The target is a phage tail assembly protein, or possibly one domain of it. The site combines a helical stretch, its flanking loops and the nearby N-terminal segment, and the binder is a 116-residue nanobody.

Target sequence: MARYDHEKLIEGLNNLTGFDFTKAELRVRREGDVMPDITFSKRFQAEIAAIALKESAKVLMTMPISDFAEMCAEVGVFLLRGSAEKKGLHLDNNAEELPSDLESAEA

Starting nanobody: QVQLVESGGGLVQPGGRLRLSCAASGFTFSRWPMQWYRQSPGTERELVAAISHKGDILDYGDSVKGRFTISRDNAKTTVYLEMNSLKPEDTATYYCSAFISGLFYWGRGTQVTVSS

Co-folded model of the target and the binder:
């Protein structure tokens, strides 16, 4: 059973920018997290959630582990959905490459 | 059910001291972290200090580090905020908070005014 404010988290995530991402990554890396893709770090996911909720990450980390894991997973899913939306924009980039495909067809 | 009652606020001169208390009831106090937040008119509520269920310091707001100290007494179900070297910028309503199973609970607040 989720105990954190899911709606506030999603609303806050939608308001974040790359500046928030970079700030969270720098903080987490400075604390010694060496995860190659930081988006899979639970500590990073908690930092992003804290920014989105406007709360202390250290306070959020006091949640029972199941609630904490669910909150972190929500952040992870959100970041992946953004990647899927960029693949949709890639279809626009494919449109710009269509002339290249047409030239190949000439051959 | 969850009740948080702050006390100890008031008017104090710059450089002065205050001690806030928050009496808690309606939940198992010793199992959950406690916090102090503050809010000035026209601003968002901000964290001042947080303490774990065992009494370990979790966090302080950047503007109060070194000047404020949070503590708790589980036997008295009370959390405290010792405020030293007070500045006009510390003027705010101070709220006691409990973070229980991912939900924040709030007191009504106590006013602290730092003025000449």
């Amino acid at each position: 059973m989720a105990r954190y404010d899911h709606e506030k988290l999603i609303e806050g995530l939608n308001n974040l920018t790359g500046f928030d991402f970079t700030k969270a990554e720098l903080r987490v890396r400075r604390e010694g997290d060496v995860m190659p893709d930081i988006t899979f770090s639970k500590r990073f996911q908690a930092e992003i959630a804290a920014i989105a909720l406007k709360e202390s990450a250290k306070v959020l980390m006091t949640m029972p582990i199941s609630d904490f894991a669910e909150m972190c997973a929500e952040v992870g899913v959100f970041l992946l959905r953004g990647s899927a939306e960029k693949k949709g924009l890639h279809l626009d980039n494919n449109a710009e490459e269509l002339p290249s495909d047409l030239e190949s067809a000439e051959a | 059910q969850v009740q948080l009652v702050e006390s100890g606020g008031g008017l104090v001169q710059p450089g002065g001291r205050l001690r806030l208390s928050c009496a808690a009831s309606g939940f198992t106090f010793s199992r959950w972290p406690m916090q102090w937040y503050r809010q000035s008119p026209g601003t968002e509520r901000e964290l001042v200090a947080a303490i774990s269920h065992k009494g370990d310091i979790l966090d302080y707001g950047d503007s109060v580090k070194g000047r404020f100290t949070i503590s708790r007494d589980n036997a008295k179900t009370t959390v405290y905020l010792e405020m030293n070297s007070l500045k006009p910028e510390d003027t705010a309503t101070y709220y006691c908070s409990a973070f229980i199973s991912g939900l924040f609970y709030w007191g009504r607040g106590t006013q602290v005014t730092v003025s000449s």

Numbering is sequential along each chain and follows no antibody scheme. All structures and binding effects here are computed, and only experiments could confirm them.

At the start, the binder's CDR1 residues Trp32, Pro33 and Gln35 rest against target Pro64, Thr62 and Val59, respectively. In CDR2, Leu58 meets target Thr62 and Asp59 hydrogen-bonds to target Ser56. Framework Tyr37 hydrogen-bonds to target Glu55, and Glu44 forms a salt bridge with target Lys54. In CDR3, Phe99 covers target Val59, Leu60 and Met63, Leu103 lies against target Arg3, and Phe104 against target Glu55 and Val59. Every replacement below is in the binder and is compared with the parent sequence, the best design up to that point.

Gly102→Ala/Leu103→Gln, in CDR3, ranks better and becomes the parent sequence. Gly102 only grazes target Arg3, Tyr4 and Met63, whereas alanine packs against these and Asp67. Gln103 keeps less contact with Arg3 than leucine had. The added methyl group plausibly fills a small gap, although the two replacements cannot be credited separately.

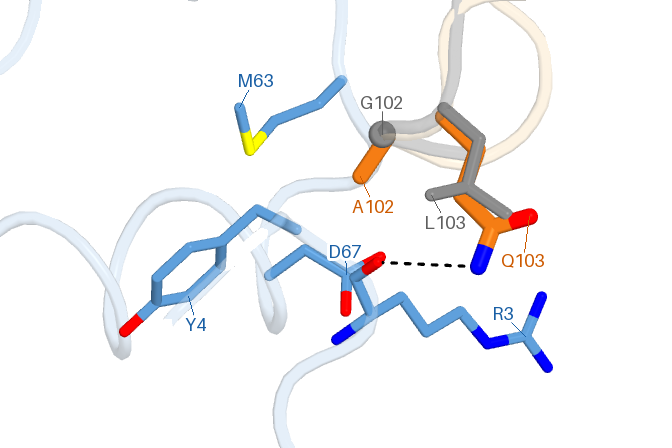
Gly102→Ala/Leu103→Gln beside target Arg3, Tyr4, Met63 and Asp67, with old side chains in gray, new ones in orange and target residues in blue. In every panel, a dashed line is a polar contact in that particular model; the description keeps to bonds found in a majority of the models.

Leu47→Ile, in the framework, leaves predicted affinity essentially unchanged, and leucine stays. Leu47 just brushes target Ser56, and isoleucine makes no lasting contact. That marginal touch seems to matter little.

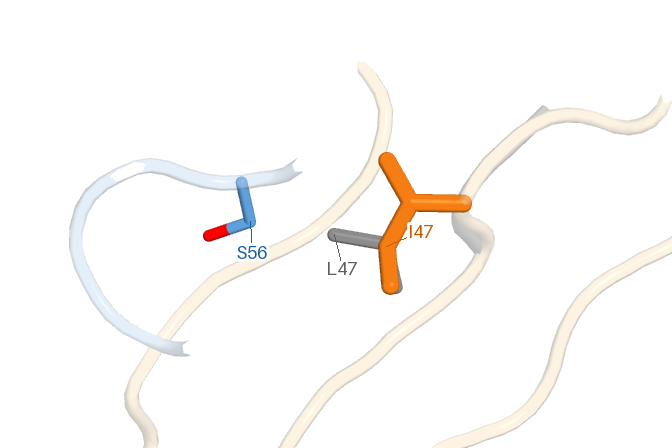
Leu47→Ile with target Ser56.

With Ala102→Met, predicted affinity falls sharply. Alanine sits among target Arg3, Tyr4, Met63 and Asp67, but the methionine variant has no reliable placement on the target. The longer side chain probably exceeds the available space.

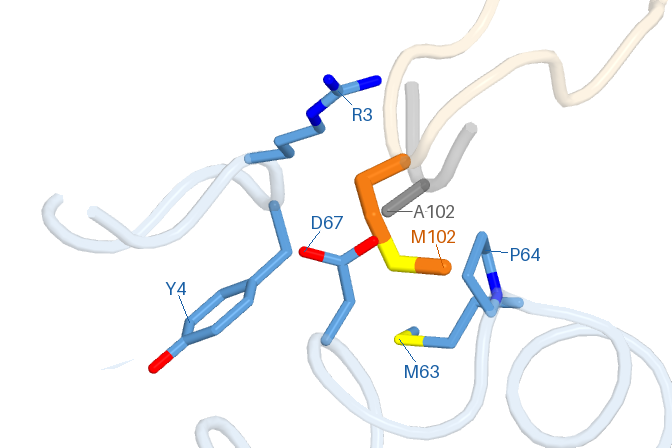
Ala102→Met laid onto the parent's pose, with target Arg3, Tyr4, Met63, Pro64 and Asp67.

Leu47→Arg ranks far worse, and no dependable complex emerges. Losing leucine's faint contact with target Ser56 hardly explains this. A long, charged side chain may be difficult to accommodate where an aliphatic one sat.

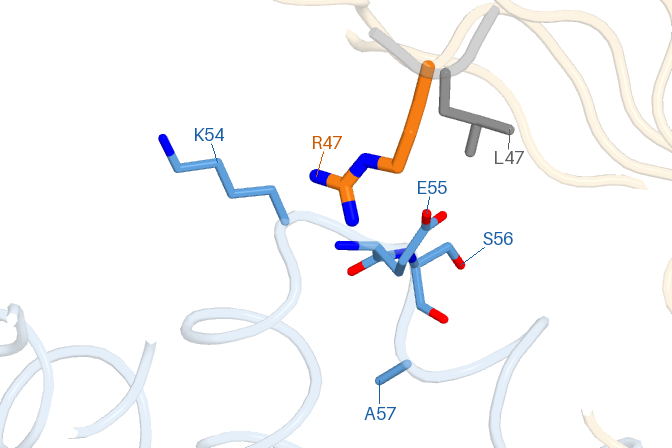
Leu47→Arg laid onto the parent's pose, with target Lys54, Glu55, Ser56 and Ala57.

Leu47→Gln/Gln103→Asp underperforms in silico. The nanobody docks differently: position 47 leaves target Ser56 to lie against Phe19, and position 103 leaves target Arg3 for a salt bridge with Lys86. These contacts belong to another arrangement, so they do not strengthen the original interface, and either replacement could cause the move.

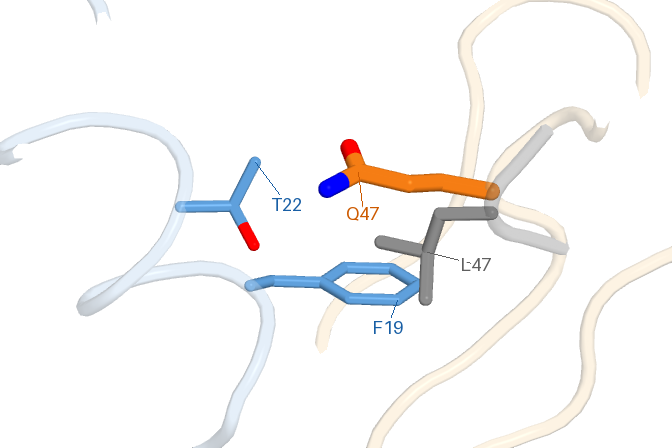
Leu47→Gln with target Phe19 and Thr22, the parent binder laid onto the new pose.

Phe104→Asp, in CDR3, is expected to reduce affinity greatly. The parent's ring lies against target Glu55 and Val59, while the variant's position on the target is uncertain. Aspartate removes nonpolar surface and would put a negative charge near Glu55, both likely penalties.

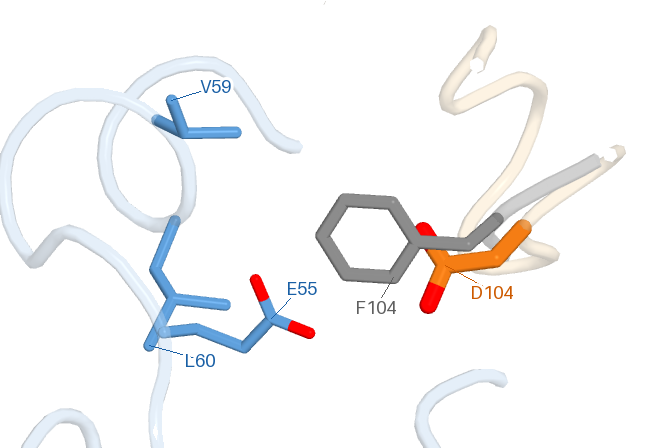
Phe104→Asp laid onto the parent's pose, with target Glu55, Val59 and Leu60.

Leu47→Phe/Phe104→Tyr is far inferior by the score and yields no trustworthy pose. It enlarges the side chain next to target Ser56 and adds a hydroxyl to the ring against target Glu55 and Val59. Either change could crowd the interface.

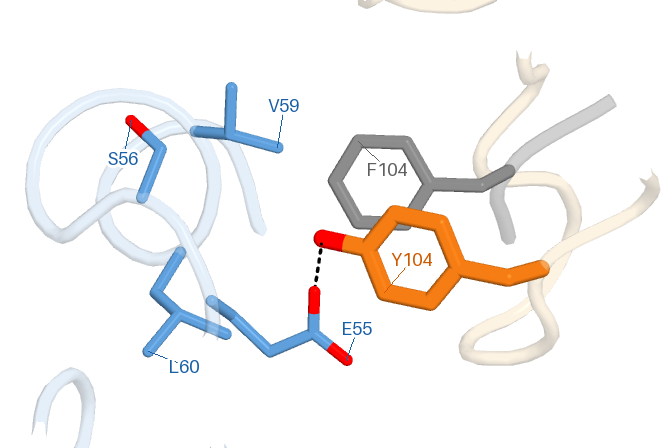
Phe104→Tyr with target Glu55, Ser56, Val59 and Leu60.

For Phe99→Tyr/Ser101→Met, both in CDR3, predicted affinity drops steeply, and the binder cannot be placed with confidence. Phe99 covers the nonpolar target residues Val59, Leu60 and Met63, where a hydroxyl might lack a partner. Ser101 only skims target Arg3, Pro64 and Asp67, and methionine may be too bulky there. Their separate effects are unknown.

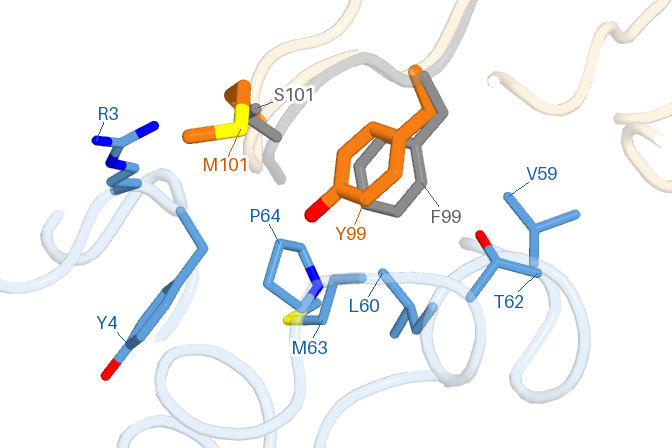
Phe99→Tyr/Ser101→Met laid onto the parent's pose, with target Arg3, Tyr4, Val59, Leu60, Thr62, Met63 and Pro64.

Ser52→Gly, in CDR2, outperforms the parent sequence in silico and is carried forward. Neither residue touches the target consistently, so contacts at this position do not explain the gain. Glycine's backbone freedom may help the loop settle.

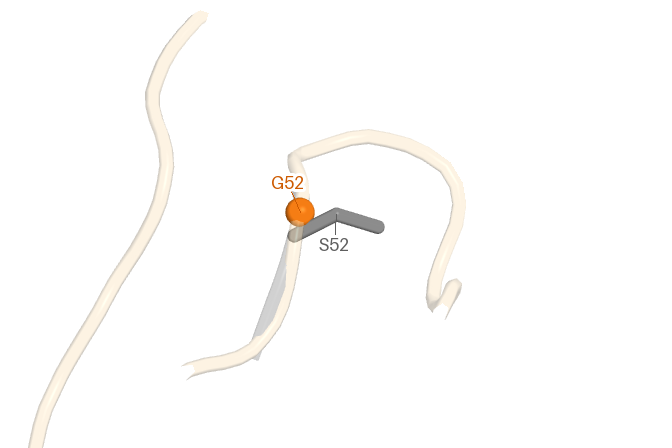
Ser52→Gly, with no target residue close enough to be drawn.

Leu47→Asn/Phe104→Tyr ranks much worse. Asn47 grazes target Ser56 as leucine does, and Tyr104 keeps the packing on target Glu55 and Val59 while adding a hydrogen bond to Glu55. Elsewhere, binder Leu58 loses target Thr62, Ala102 loses target Tyr4, and Gln103 loses a hydrogen bond it makes in the current parent to the backbone of target Arg3. The local gain apparently fails to offset a poorer overall fit.

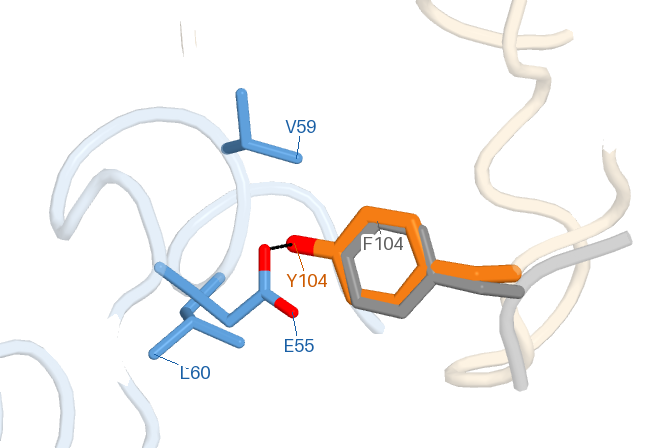
Phe104→Tyr with target Glu55, Val59 and Leu60.

Ala102→Val/Gln103→Leu is expected to reduce affinity substantially. Val102 still packs against target Met63 and Asp67, but trades packing on Arg3 and Tyr4 for a backbone hydrogen bond with Tyr4. Leu103 rests on target Arg3, without glutamine's hydrogen bond or its contact with target Ala2. Binder Phe104 gains a backbone hydrogen bond with Ala2, Tyr105 reaches target Met1, and Leu58 shifts from target Thr62 to Lys58. Valine's branching may force this rearrangement, though it is not tested alone.

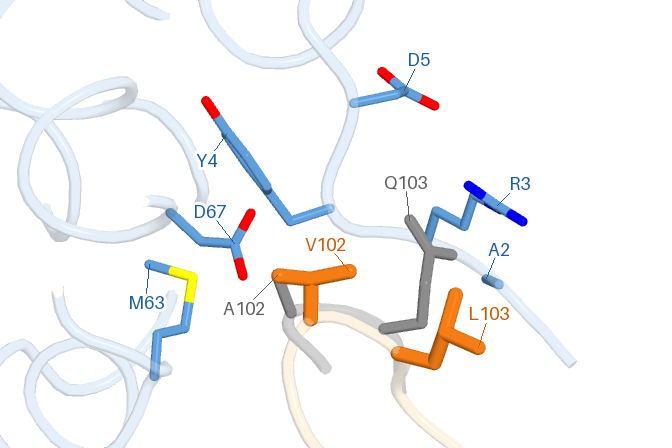
Ala102→Val/Gln103→Leu with target Ala2, Arg3, Tyr4, Asp5, Met63 and Asp67.

With Ser101→Asn, predicted affinity rises, and the variant becomes the parent sequence. Serine makes only glancing contact with target Ala2, Arg3, Pro64 and Asp67. Asparagine packs against Arg3 and hydrogen-bonds to it, suggesting that the slightly longer polar side chain reaches a partner that serine engages poorly.

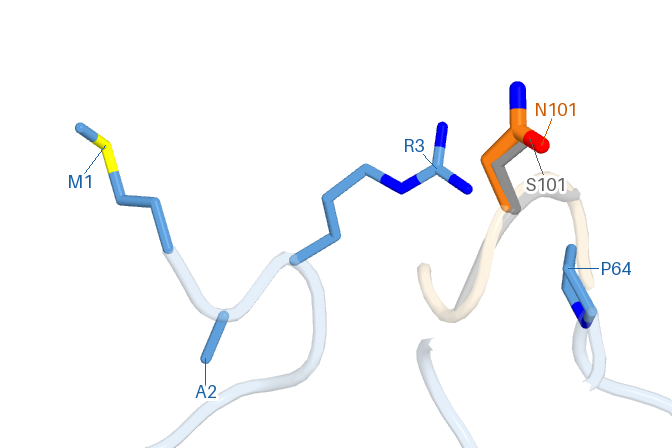
Ser101→Asn with target Met1, Ala2, Arg3 and Pro64.

Phe104→Ala underperforms by a wide margin in silico, with no well-defined binding mode. A methyl group cannot cover target Glu55 and Val59 as the ring does. Since no charge is introduced, lost packing seems enough to do the damage.

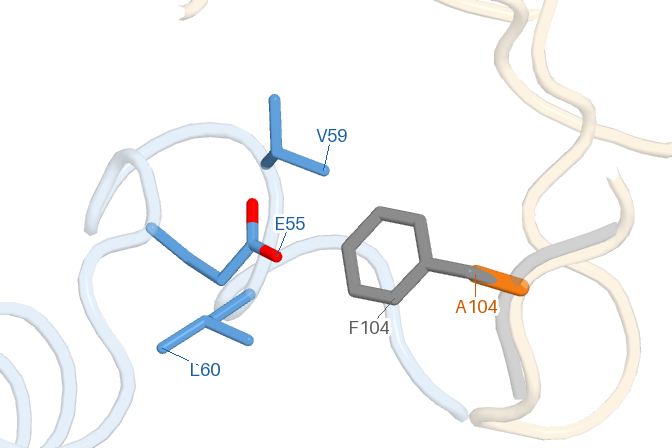
Phe104→Ala laid onto the parent's pose, with target Glu55, Val59 and Leu60.

Asn101→Gly is markedly inferior by the score. The hydrogen bond and packing with target Arg3 give way to light touches on Arg3 and Pro64. This supports a direct role for the amide side chain, though glycine may also loosen CDR3.

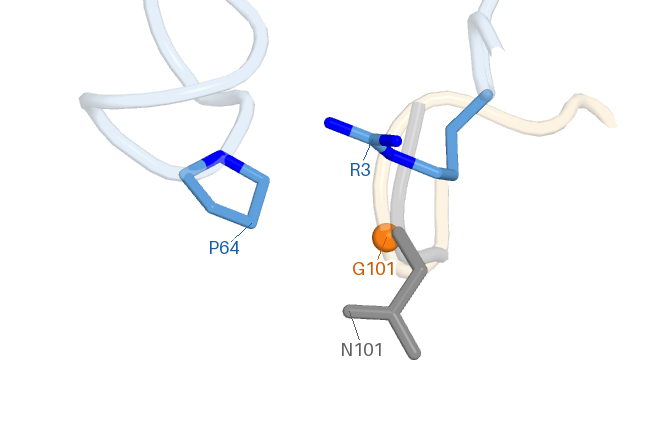
Asn101→Gly with target Arg3 and Pro64.

Phe104→Lys lowers predicted affinity considerably. Lysine forms a salt bridge with target Glu55 but gives up the ring's packing there and on Val59. Binder Trp32 also loses target Pro64, Ala102 loses target Tyr4, and Gln103 loses its bond to the target Arg3 backbone. A complementary charge appears to be a poor substitute for a ring that helps seat the whole binder.

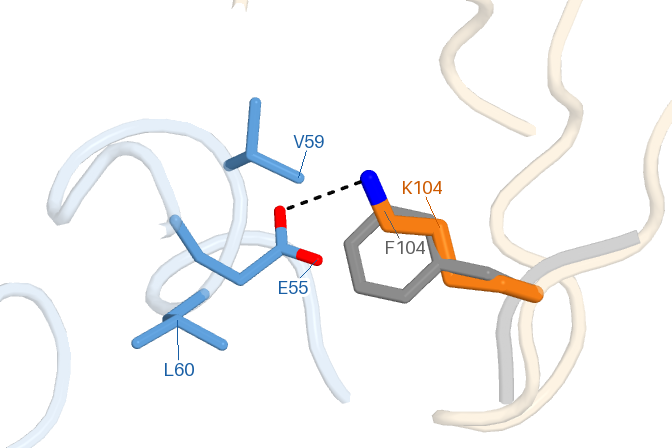
Phe104→Lys with target Glu55, Val59 and Leu60.

Phe104→Pro ranks far below the parent sequence and leaves the docking unresolved. Proline is probably too compact to span target Glu55 and Val59, and its constrained backbone may distort CDR3.

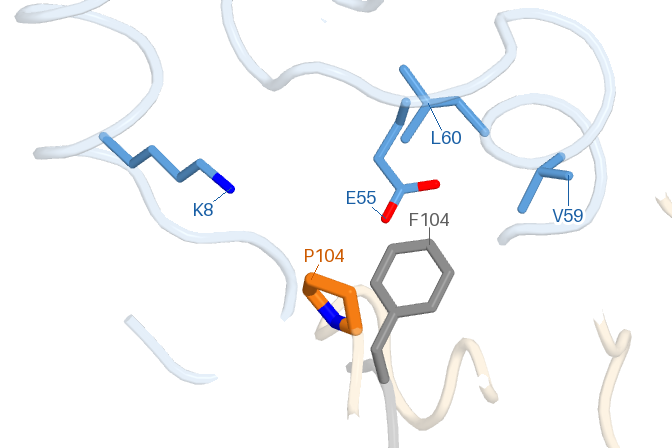
Phe104→Pro laid onto the parent's pose, with target Lys8, Glu55, Val59 and Leu60.

Ala102→His is expected to weaken binding severely, and no credible pose is found. Like methionine, histidine probably overfills the space that alanine occupies among target Arg3, Tyr4, Met63 and Asp67.

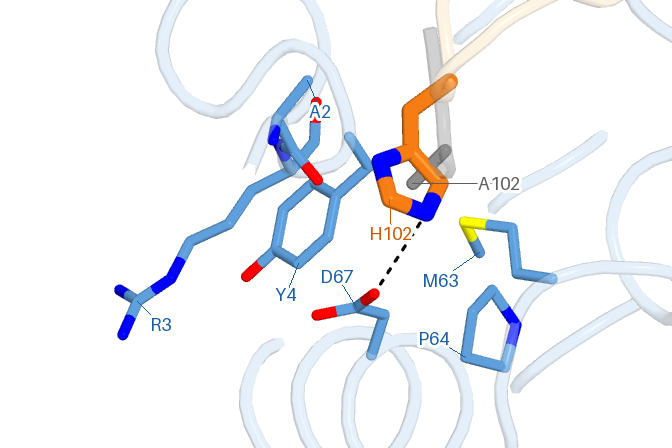
Ala102→His laid onto the parent's pose, with target Ala2, Arg3, Tyr4, Met63, Pro64 and Asp67.

The best design overall carries Ser52→Gly/Ser101→Asn/Gly102→Ala/Leu103→Gln. It ranks far better than the starting nanobody, and its interface is predicted with confidence.

Final nanobody: QVQLVESGGGLVQPGGRLRLSCAASGFTFSRWPMQWYRQSPGTERELVAAIGHKGDILDYGDSVKGRFTISRDNAKTTVYLEMNSLKPEDTATYYCSAFINAQFYWGRGTQVTVSS

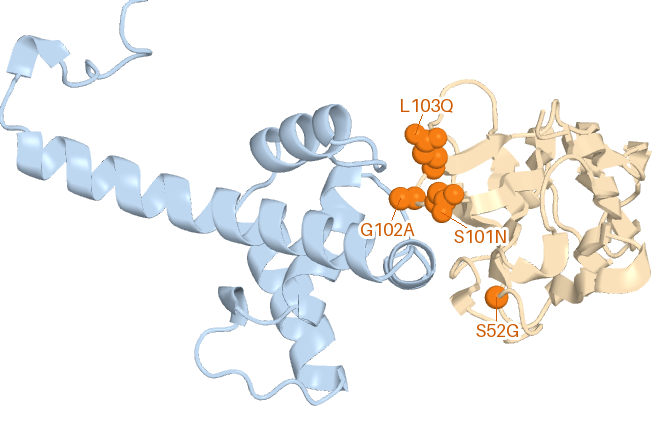
The whole final complex, with the target in pale blue, the binder in pale orange and side chains that differ from the start as orange spheres.

Against this target, the predictions favor a closely fitted CDR3 that covers the nonpolar patch and makes polar contacts with the N-terminal segment. Binder position 104 prefers phenylalanine against target Glu55 and Val59. Phe99 covers target Val59, Leu60 and Met63, though it is never varied alone. Position 102 suits a side chain as small as alanine, among target Arg3, Tyr4, Met63 and Asp67. Neutral amides at 101 and 103 hydrogen-bond to target Arg3, with the clearer evidence for Asn101. Away from CDR3, glycine is favored at 52, and leucine or isoleucine at 47.

The supporting contacts, untested by replacement, come from binder Trp32, Pro33, Gln35 and Leu58 along target Val59, Thr62 and Pro64, and from binder Tyr37, Glu44, Arg45 and Asp59 along the polar target stretch from Lys54 to Ser56. Arg45 pairs with Glu55 but also lies near the like-charged target Lys8.

The predictions argue against bulk at 102, glycine at 101, arginine at 47, and small, charged or proline residues at 104. Tyrosine at 104 also fares badly, but is seen only alongside changes at 47. They likewise disfavor gaining a salt bridge or hydrogen bond at the cost of packing across the rest of the site.